The starting design was a 67-residue helical minibinder that sat with its first two helices against L-threonylcarbamoyladenylate synthase from Actinomycetota. All structures and effects on binding described here were computed with a model rather than measured.

Target sequence: MGSTRTAGTCREKGGVEANPALKRGGGGSAPGALASQAAAGTSQVADGASRPAAEAIDAAVRAIRAGELVVLPTDTVYGLGADPREEAAVDRLLTAKGRGRDKPSPVLVASLGQAEGLVERIPDAAAALMRAHWPGALTLVLPARQLGWDLGETNGTVALRMPGHPVALSLLRRTGPLAVSSANLTGRPPATSVAQAREQLGEAVSVYLDGGECRGGAPSTIVGFDGARIRLYREGAVSRSDLSLVGEVAG

Starting design: PSREEIAAIDRLIRKIVEIWGEDEGEEDVYGFIAHINKALEAGEFDPERLLEHHKREYAEVKRLKAQ

In silico complex, binder last:
Amino acid sequence: MGSTRTAGTCREKGGVEANPALKRGGGGSAPGALASQAAAGTSQVADGASRPAAEAIDAAVRAIRAGELVVLPTDTVYGLGADPREEAAVDRLLTAKGRGRDKPSPVLVASLGQAEGLVERIPDAAAALMRAHWPGALTLVLPARQLGWDLGETNGTVALRMPGHPVALSLLRRTGPLAVSSANLTGRPPATSVAQAREQLGEAVSVYLDGGECRGGAPSTIVGFDGARIRLYREGAVSRSDLSLVGEVAG
Amino acid sequence: PSREEIAAIDRLIRKIVEIWGEDEGEEDVYGFIAHINKALEAGEFDPERLLEHHKREYAEVKRLKAQ
């Protein structure tokens, strides 16, 4: 029970001595140092994974590179992932969810370095939030770089999150950033197990990575920025009061 | 936009996000956020119409899923 801050763990007990810290407080915008720390922090998943887990991650990497869909655990709910570089893969993701390009997906990253490659700039407030809450259940909406990706109607932004789950981080380290939505049909509850994800998504998904039961409950908090001020779009796992420790929250 | 206008917009976004998360059905609401901010920048922002639109769209999604 002492691992409640890591309660969103998809049963990582087998991987890491029951470490209660699903890491919050990933690195910030001190780019070189923080990016290095985030990258070093993800090596645990590769080390802790059994041979079957490594083979499953290999299969998922191949599926992503083939433009196919994978389901992966996160520290909140299971996710449905696609290669953001491949329009057909993004189309498959949206079709599997039963929605259009007017509802683009967030992008998950394994490191601050991956995040920096996707955005024009990381404001100081965003960097502070990354240091305090990444890896973890915090999504940041930031101005996107011109990458030539077609994720849908993003209006020049990207929603980013570094998930607090070793299986997700292991996959993302190998694939690079992934477009990831919750693993459910639109309008249905998000999946907290592979069984629930498979029930909803079936054969649309090439590989289901089983990380056990995800926490569910509060979704990620979603914020944007107005200069130095934090714009709160959805209060989830990171409360308004927690955000206020980092900077002024608008309204 | 002024600080007060931004705060009002963010409250509206949270209301819309709440509509879509009412039954824990829609986790990924980023697209609504992007659309609302785009409408604001274009000067086409009508809060009451946006709110009613999302209520109707969600009700239709729920209706179709009940079939």

Binder helix 1 lay along a target strand, with I6 and D10 at target R231, I13 and R14 at Y233, and V17 at R234. Helix 2 began with the acidic run E26, E27 and D28, near target R99, P106 and S181. Just beyond it, binder Y30 nestled among target P104, V141, T154 and A159 and hydrogen-bonded to T157 and V158.

The first mutant, H35R in helix 2, was a poorer predicted binder than the starting design. The histidine had rested on target D102 and hydrogen-bonded to E153. Arginine might seem suited to these acidic neighbours, but it only grazed D102, the bond to E153 disappeared, and the binder shifted.

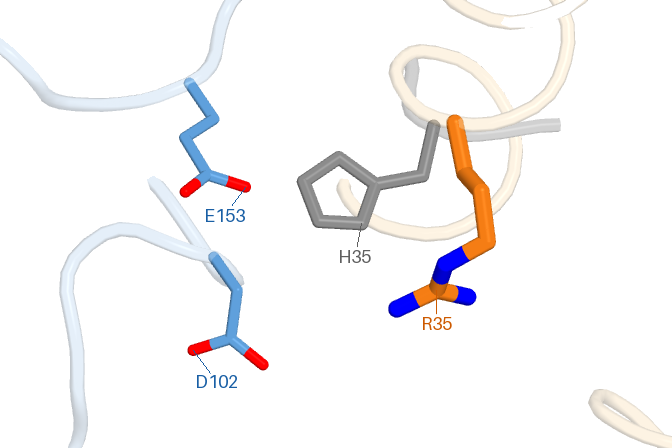
H35R beside target D102 and E153, with the old side chain in gray, the new one in orange and target residues in blue. Here and below, any dashes link polar atoms that lie close in one sampled model; the text counts only contacts that most of the models share.

With I13R in helix 1, predicted affinity fell sharply. The arginine still lay against target Y233 and added hydrogen bonds to the backbone of L232 and Y233, but binder R3 and I6 lost touch with target R229 and D226. A compact nonpolar side chain probably fitted here better than a long, charged one.

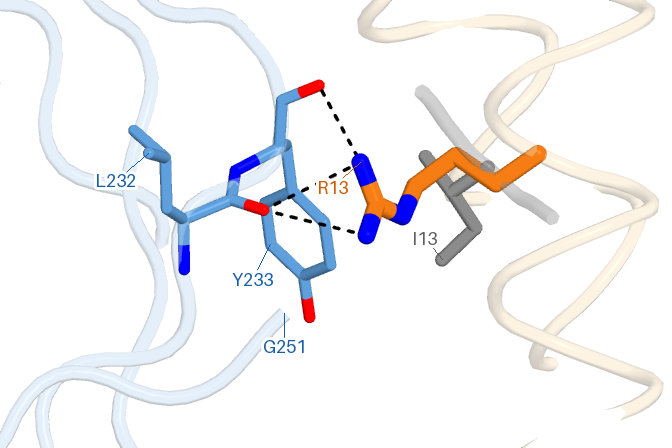
I13R with target L232, Y233 and G251.

E27I, in helix 2, gave a much poorer predicted binder. A hydrogen bond from the glutamate's backbone to target R234 gave way to isoleucine packing against P106, S181 and S182. Removing a negative charge from this basic part of the target may have cost more than the packing returned.

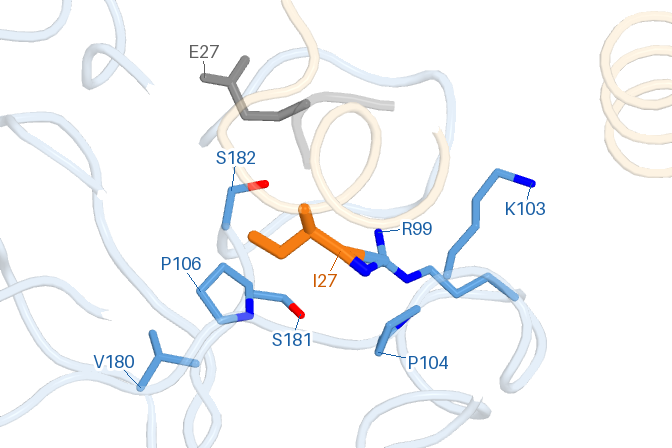
E27I near target R99, P106, S181 and S182, with the old binder laid onto the new pose.

Predicted affinity rose when D28S and I33V were combined in helix 2. The aspartate had contacted target P106 and S181, whereas the serine hydrogen-bonded to R99 and leaned on K103. Valine kept the isoleucine's contact with target Y233, and binder E26 settled against target P106 and T139. Neither mutation was tested alone, so the credit belonged to the pair. This mutant became the best design so far.

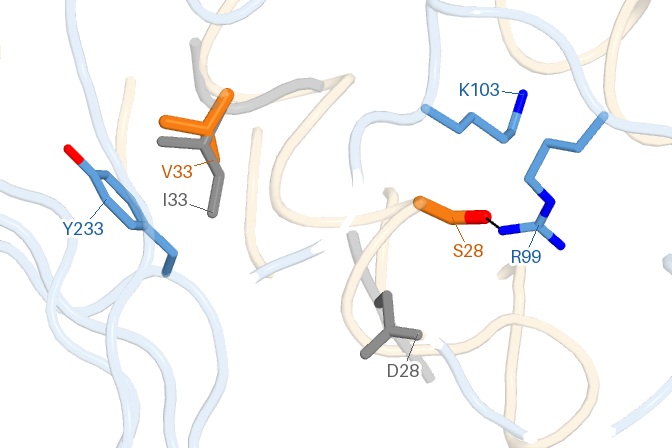
D28S and I33V with target R99, K103 and Y233, the old binder overlaid on the new pose.

Adding R11K in helix 1 left predicted affinity essentially unchanged. The arginine had only brushed target G251, and the lysine found no lasting partner, as might be expected at the edge of an interface. The mutation was not kept.

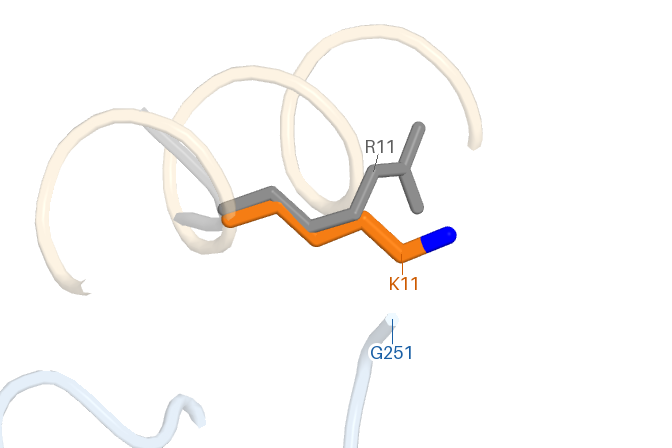
R11K and target G251.

The mutant carrying R3K and E27V was a far poorer predicted binder. In the best design so far, E27 formed salt bridges with target K97 and R99, which valine replaced with packing around K103, S105 and P106. In helix 1, the lysine lost the arginine's packing against target R229 while staying near its positive charge.

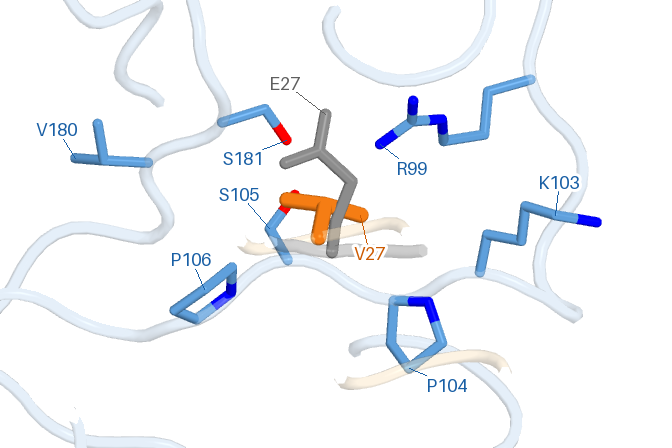
E27V, from the R3K and E27V mutant, among target R99, K103, S105, P106 and S181.

E27V alone lowered predicted affinity. Valine touched target R99, K103, P106 and S181 but could not form the glutamate's salt bridges, the likely reason for the decline. The drop was smaller than for the pair, suggesting that R3K had added to the harm there.

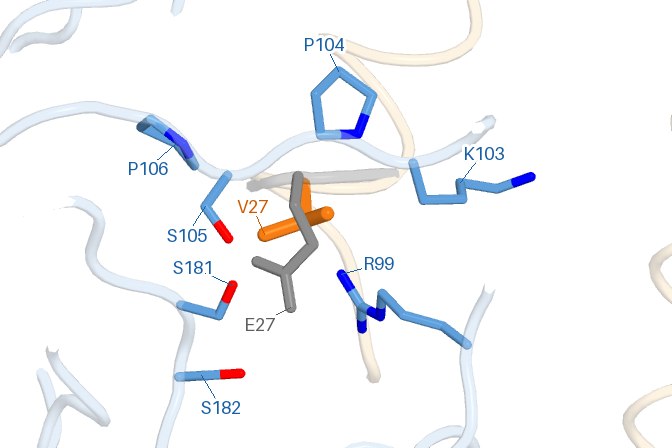
The single mutation E27V with target R99, K103, P106 and S181.

S28D with K65R produced a better predicted binder. Restoring the aspartate turned a hydrogen bond with target R99 into a salt bridge. In helix 3, arginine kept the lysine's contact with target G187 and added a hydrogen bond to its backbone. Binder E24 and E26 also gained salt bridges to target R234 and R161, respectively, although E27 lost its bridge to R99. The two effects could not be separated, and both mutations joined I33V in the best design so far.

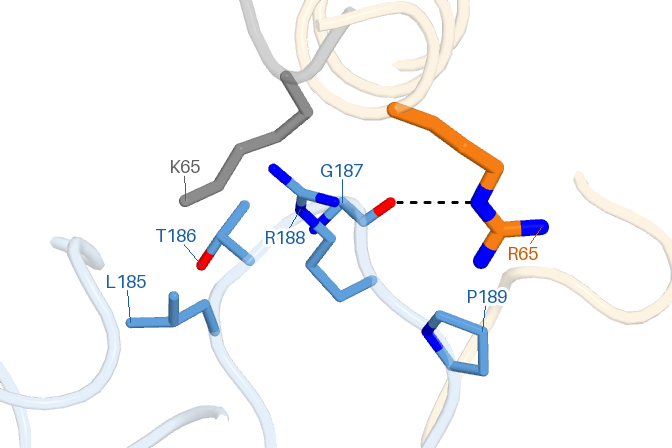
K65R beside target T186, G187 and R188.

Predicted affinity fell with E26L and R65P. Leucine preserved the glutamate's packing against target P106 and I222 but gave up hydrogen bonds to T139 and S220 and the salt bridge to R161. Proline, which tends to disrupt helices, lost the arginine's hold on target G187. Either loss could have been responsible.

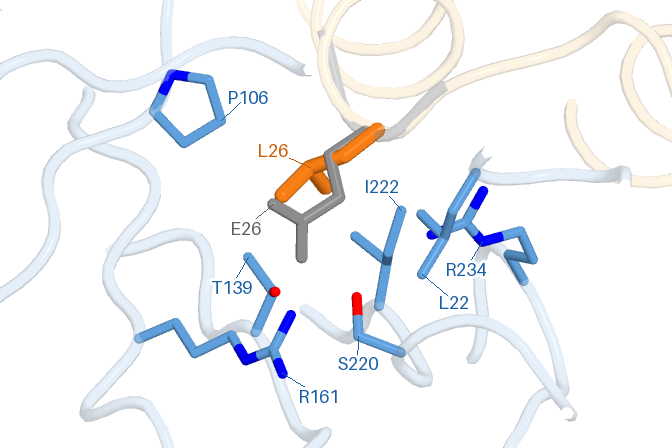
E26L among target P106, T139, R161, S220 and I222.

Together, G31N in helix 2 and E57K in helix 3 made a much poorer predicted binder. Glycine had scarcely met the target loop from D102 to P104, while asparagine hydrogen-bonded to the backbone of D102. The charge reversal at binder position 57 swapped a salt bridge with target K103 for one with D102. Both new contacts looked reasonable, but the binder moved, and its I6 and D10 no longer packed against target R231.

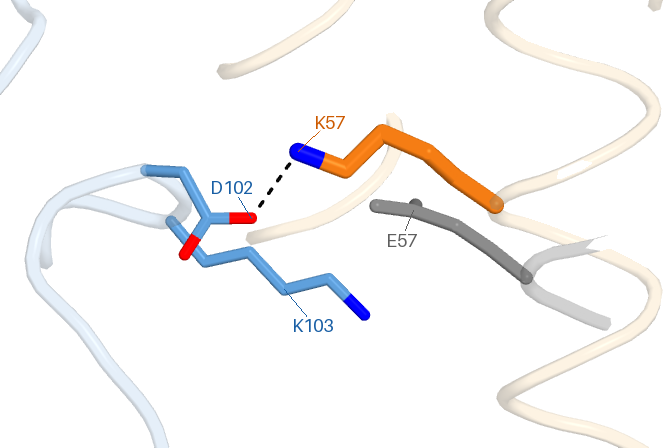
E57K with target D102 and K103.

I6H plus D28Y sent predicted affinity down steeply. In helix 1, histidine hydrogen-bonded to target D226 and R231, where isoleucine had simply packed. Tyrosine stayed against target K103 but forfeited the aspartate's salt bridge to R99, and the binder changed position. The lost charge and added bulk were plausible causes, though the histidine could have contributed too.

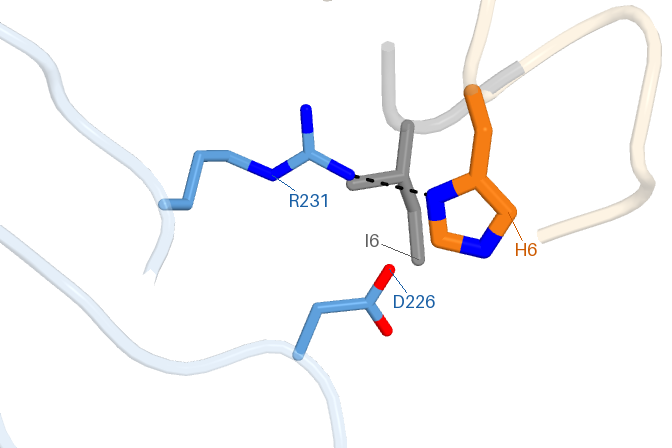
I6H next to target D226 and R231.

The mutant with D10F and G31F was a far poorer predicted binder. F10 touched target R231 and G251 without the aspartate's salt bridge to R231, while F31 pressed against target D102 and K103, which glycine had hardly reached. The binder was displaced, perhaps to make room for the rings, and its I6 came away from target D226 and R231.

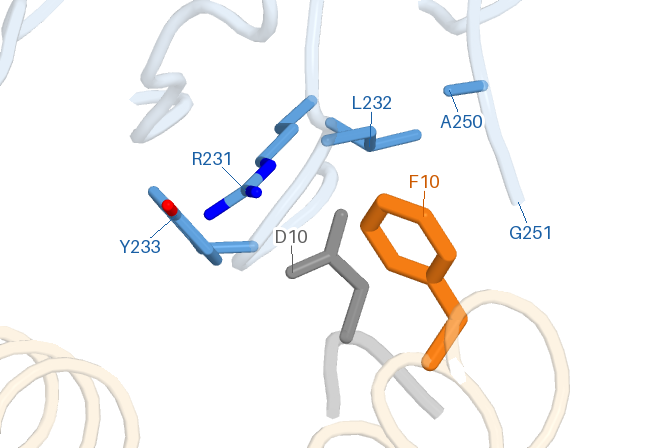
D10F with target R231, Y233 and G251.

Pairing D10I with E27T lowered predicted affinity. Isoleucine retained packing against target R231 and Y233 but not the salt bridge to R231. Threonine rested on target P106, lacking the glutamate's salt bridge to K97 and hydrogen bond to S182. The pose shifted, and either missing carboxylate might have accounted for the result.

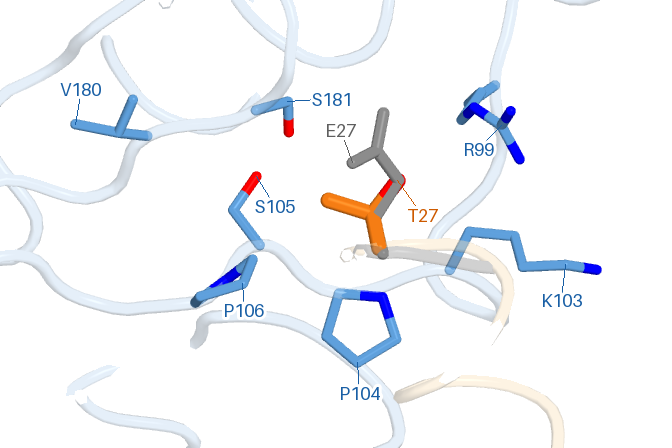
E27T near target K103, P106 and S181.

For A34Y in helix 2, predicted affinity dropped a long way. Alanine had sat against target T154, and tyrosine spread across E153, T154 and N155, while binder E27 traded its bond to target S182 for a salt bridge to R99. These contacts did not readily explain so large a fall, though the ring may have crowded the loop.

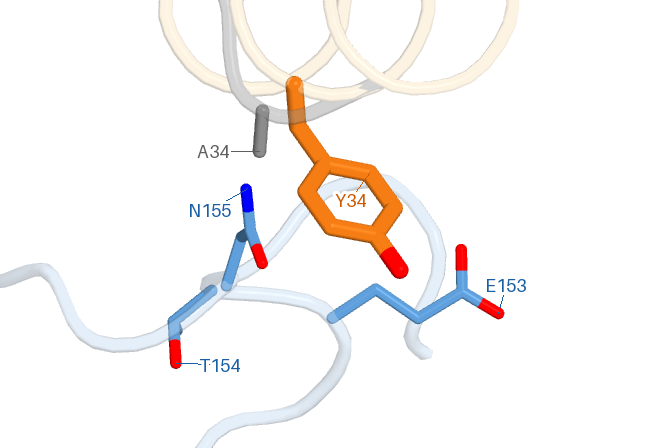
A34Y alongside target E153, T154 and N155.

R14K with G31A yielded a poorer predicted binder. The arginine had lain against target L232 and Y233 and hydrogen-bonded to the L232 backbone, whereas lysine, despite the same charge, made no stable contact. Alanine met target K103 more closely than glycine had, and the binder shifted. Both the lost guanidinium group and the added methyl were possible causes.

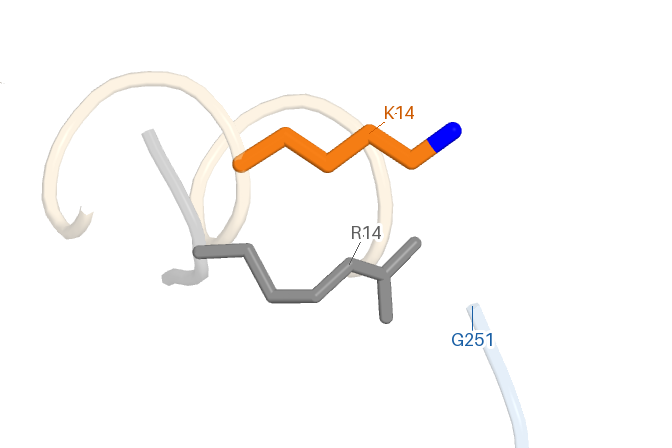
R14K and target G251, with the old binder superimposed on the new pose.

With I9A in helix 1, predicted affinity rose. Neither side chain did more than skim target R231, so direct contacts did not explain the gain. Binder N37 acquired hydrogen bonds to target R231 and Y233, suggesting that the smaller residue let nearby groups settle differently. The mutation was kept.

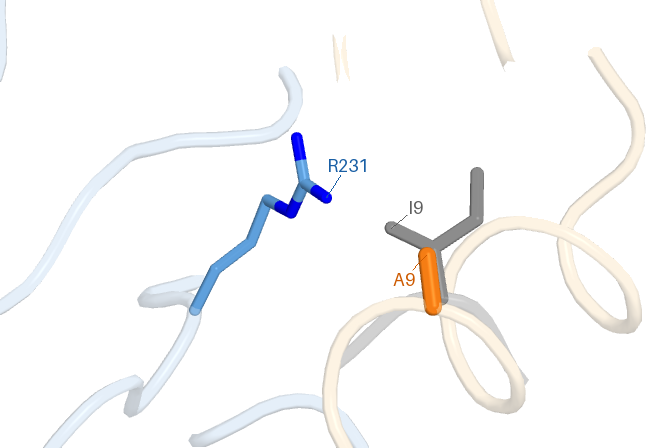
I9A beside target R231.

That mutant was the best design overall. It differed from the start by I9A, I33V and K65R, and was a far better predicted binder with a confidently modelled interface.

Final design: PSREEIAAADRLIRKIVEIWGEDEGEEDVYGFVAHINKALEAGEFDPERLLEHHKREYAEVKRLRAQ

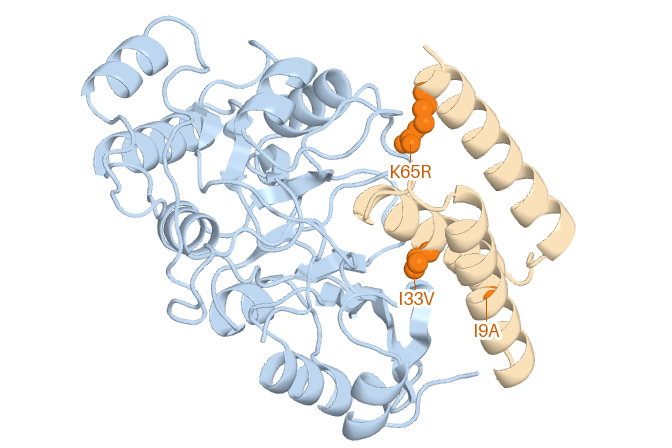
The whole final complex, with the target in pale blue, the binder in pale orange and side chains that differ from the start as orange spheres.

Against this target, the predictions favored an acidic patch around the start of helix 2, with binder E24 at target R234, E26 at T139 and S220, E27 at K97 and S182, and D28 at R99. The evidence was clearest for E27, where isoleucine or valine alone lowered predicted affinity. Binder Y30 was extensively engaged, though never varied. Along the target strand from R231 to R234, the favored binder offered nonpolar I6, I13, V17 and V33, an acid at position 10, and hydrogen bonds from R14 and N37, while R65 reached target G187. Several of these preferences rested only on paired mutations or on modelled contacts.

The predictions also favored small residues at binder positions 9 and 34 and, less certainly, glycine at 31. They argued against arginine at 13 or 35, bulky groups facing the target loops around D102 and T154, and trading the binder's salt bridges for nonpolar packing.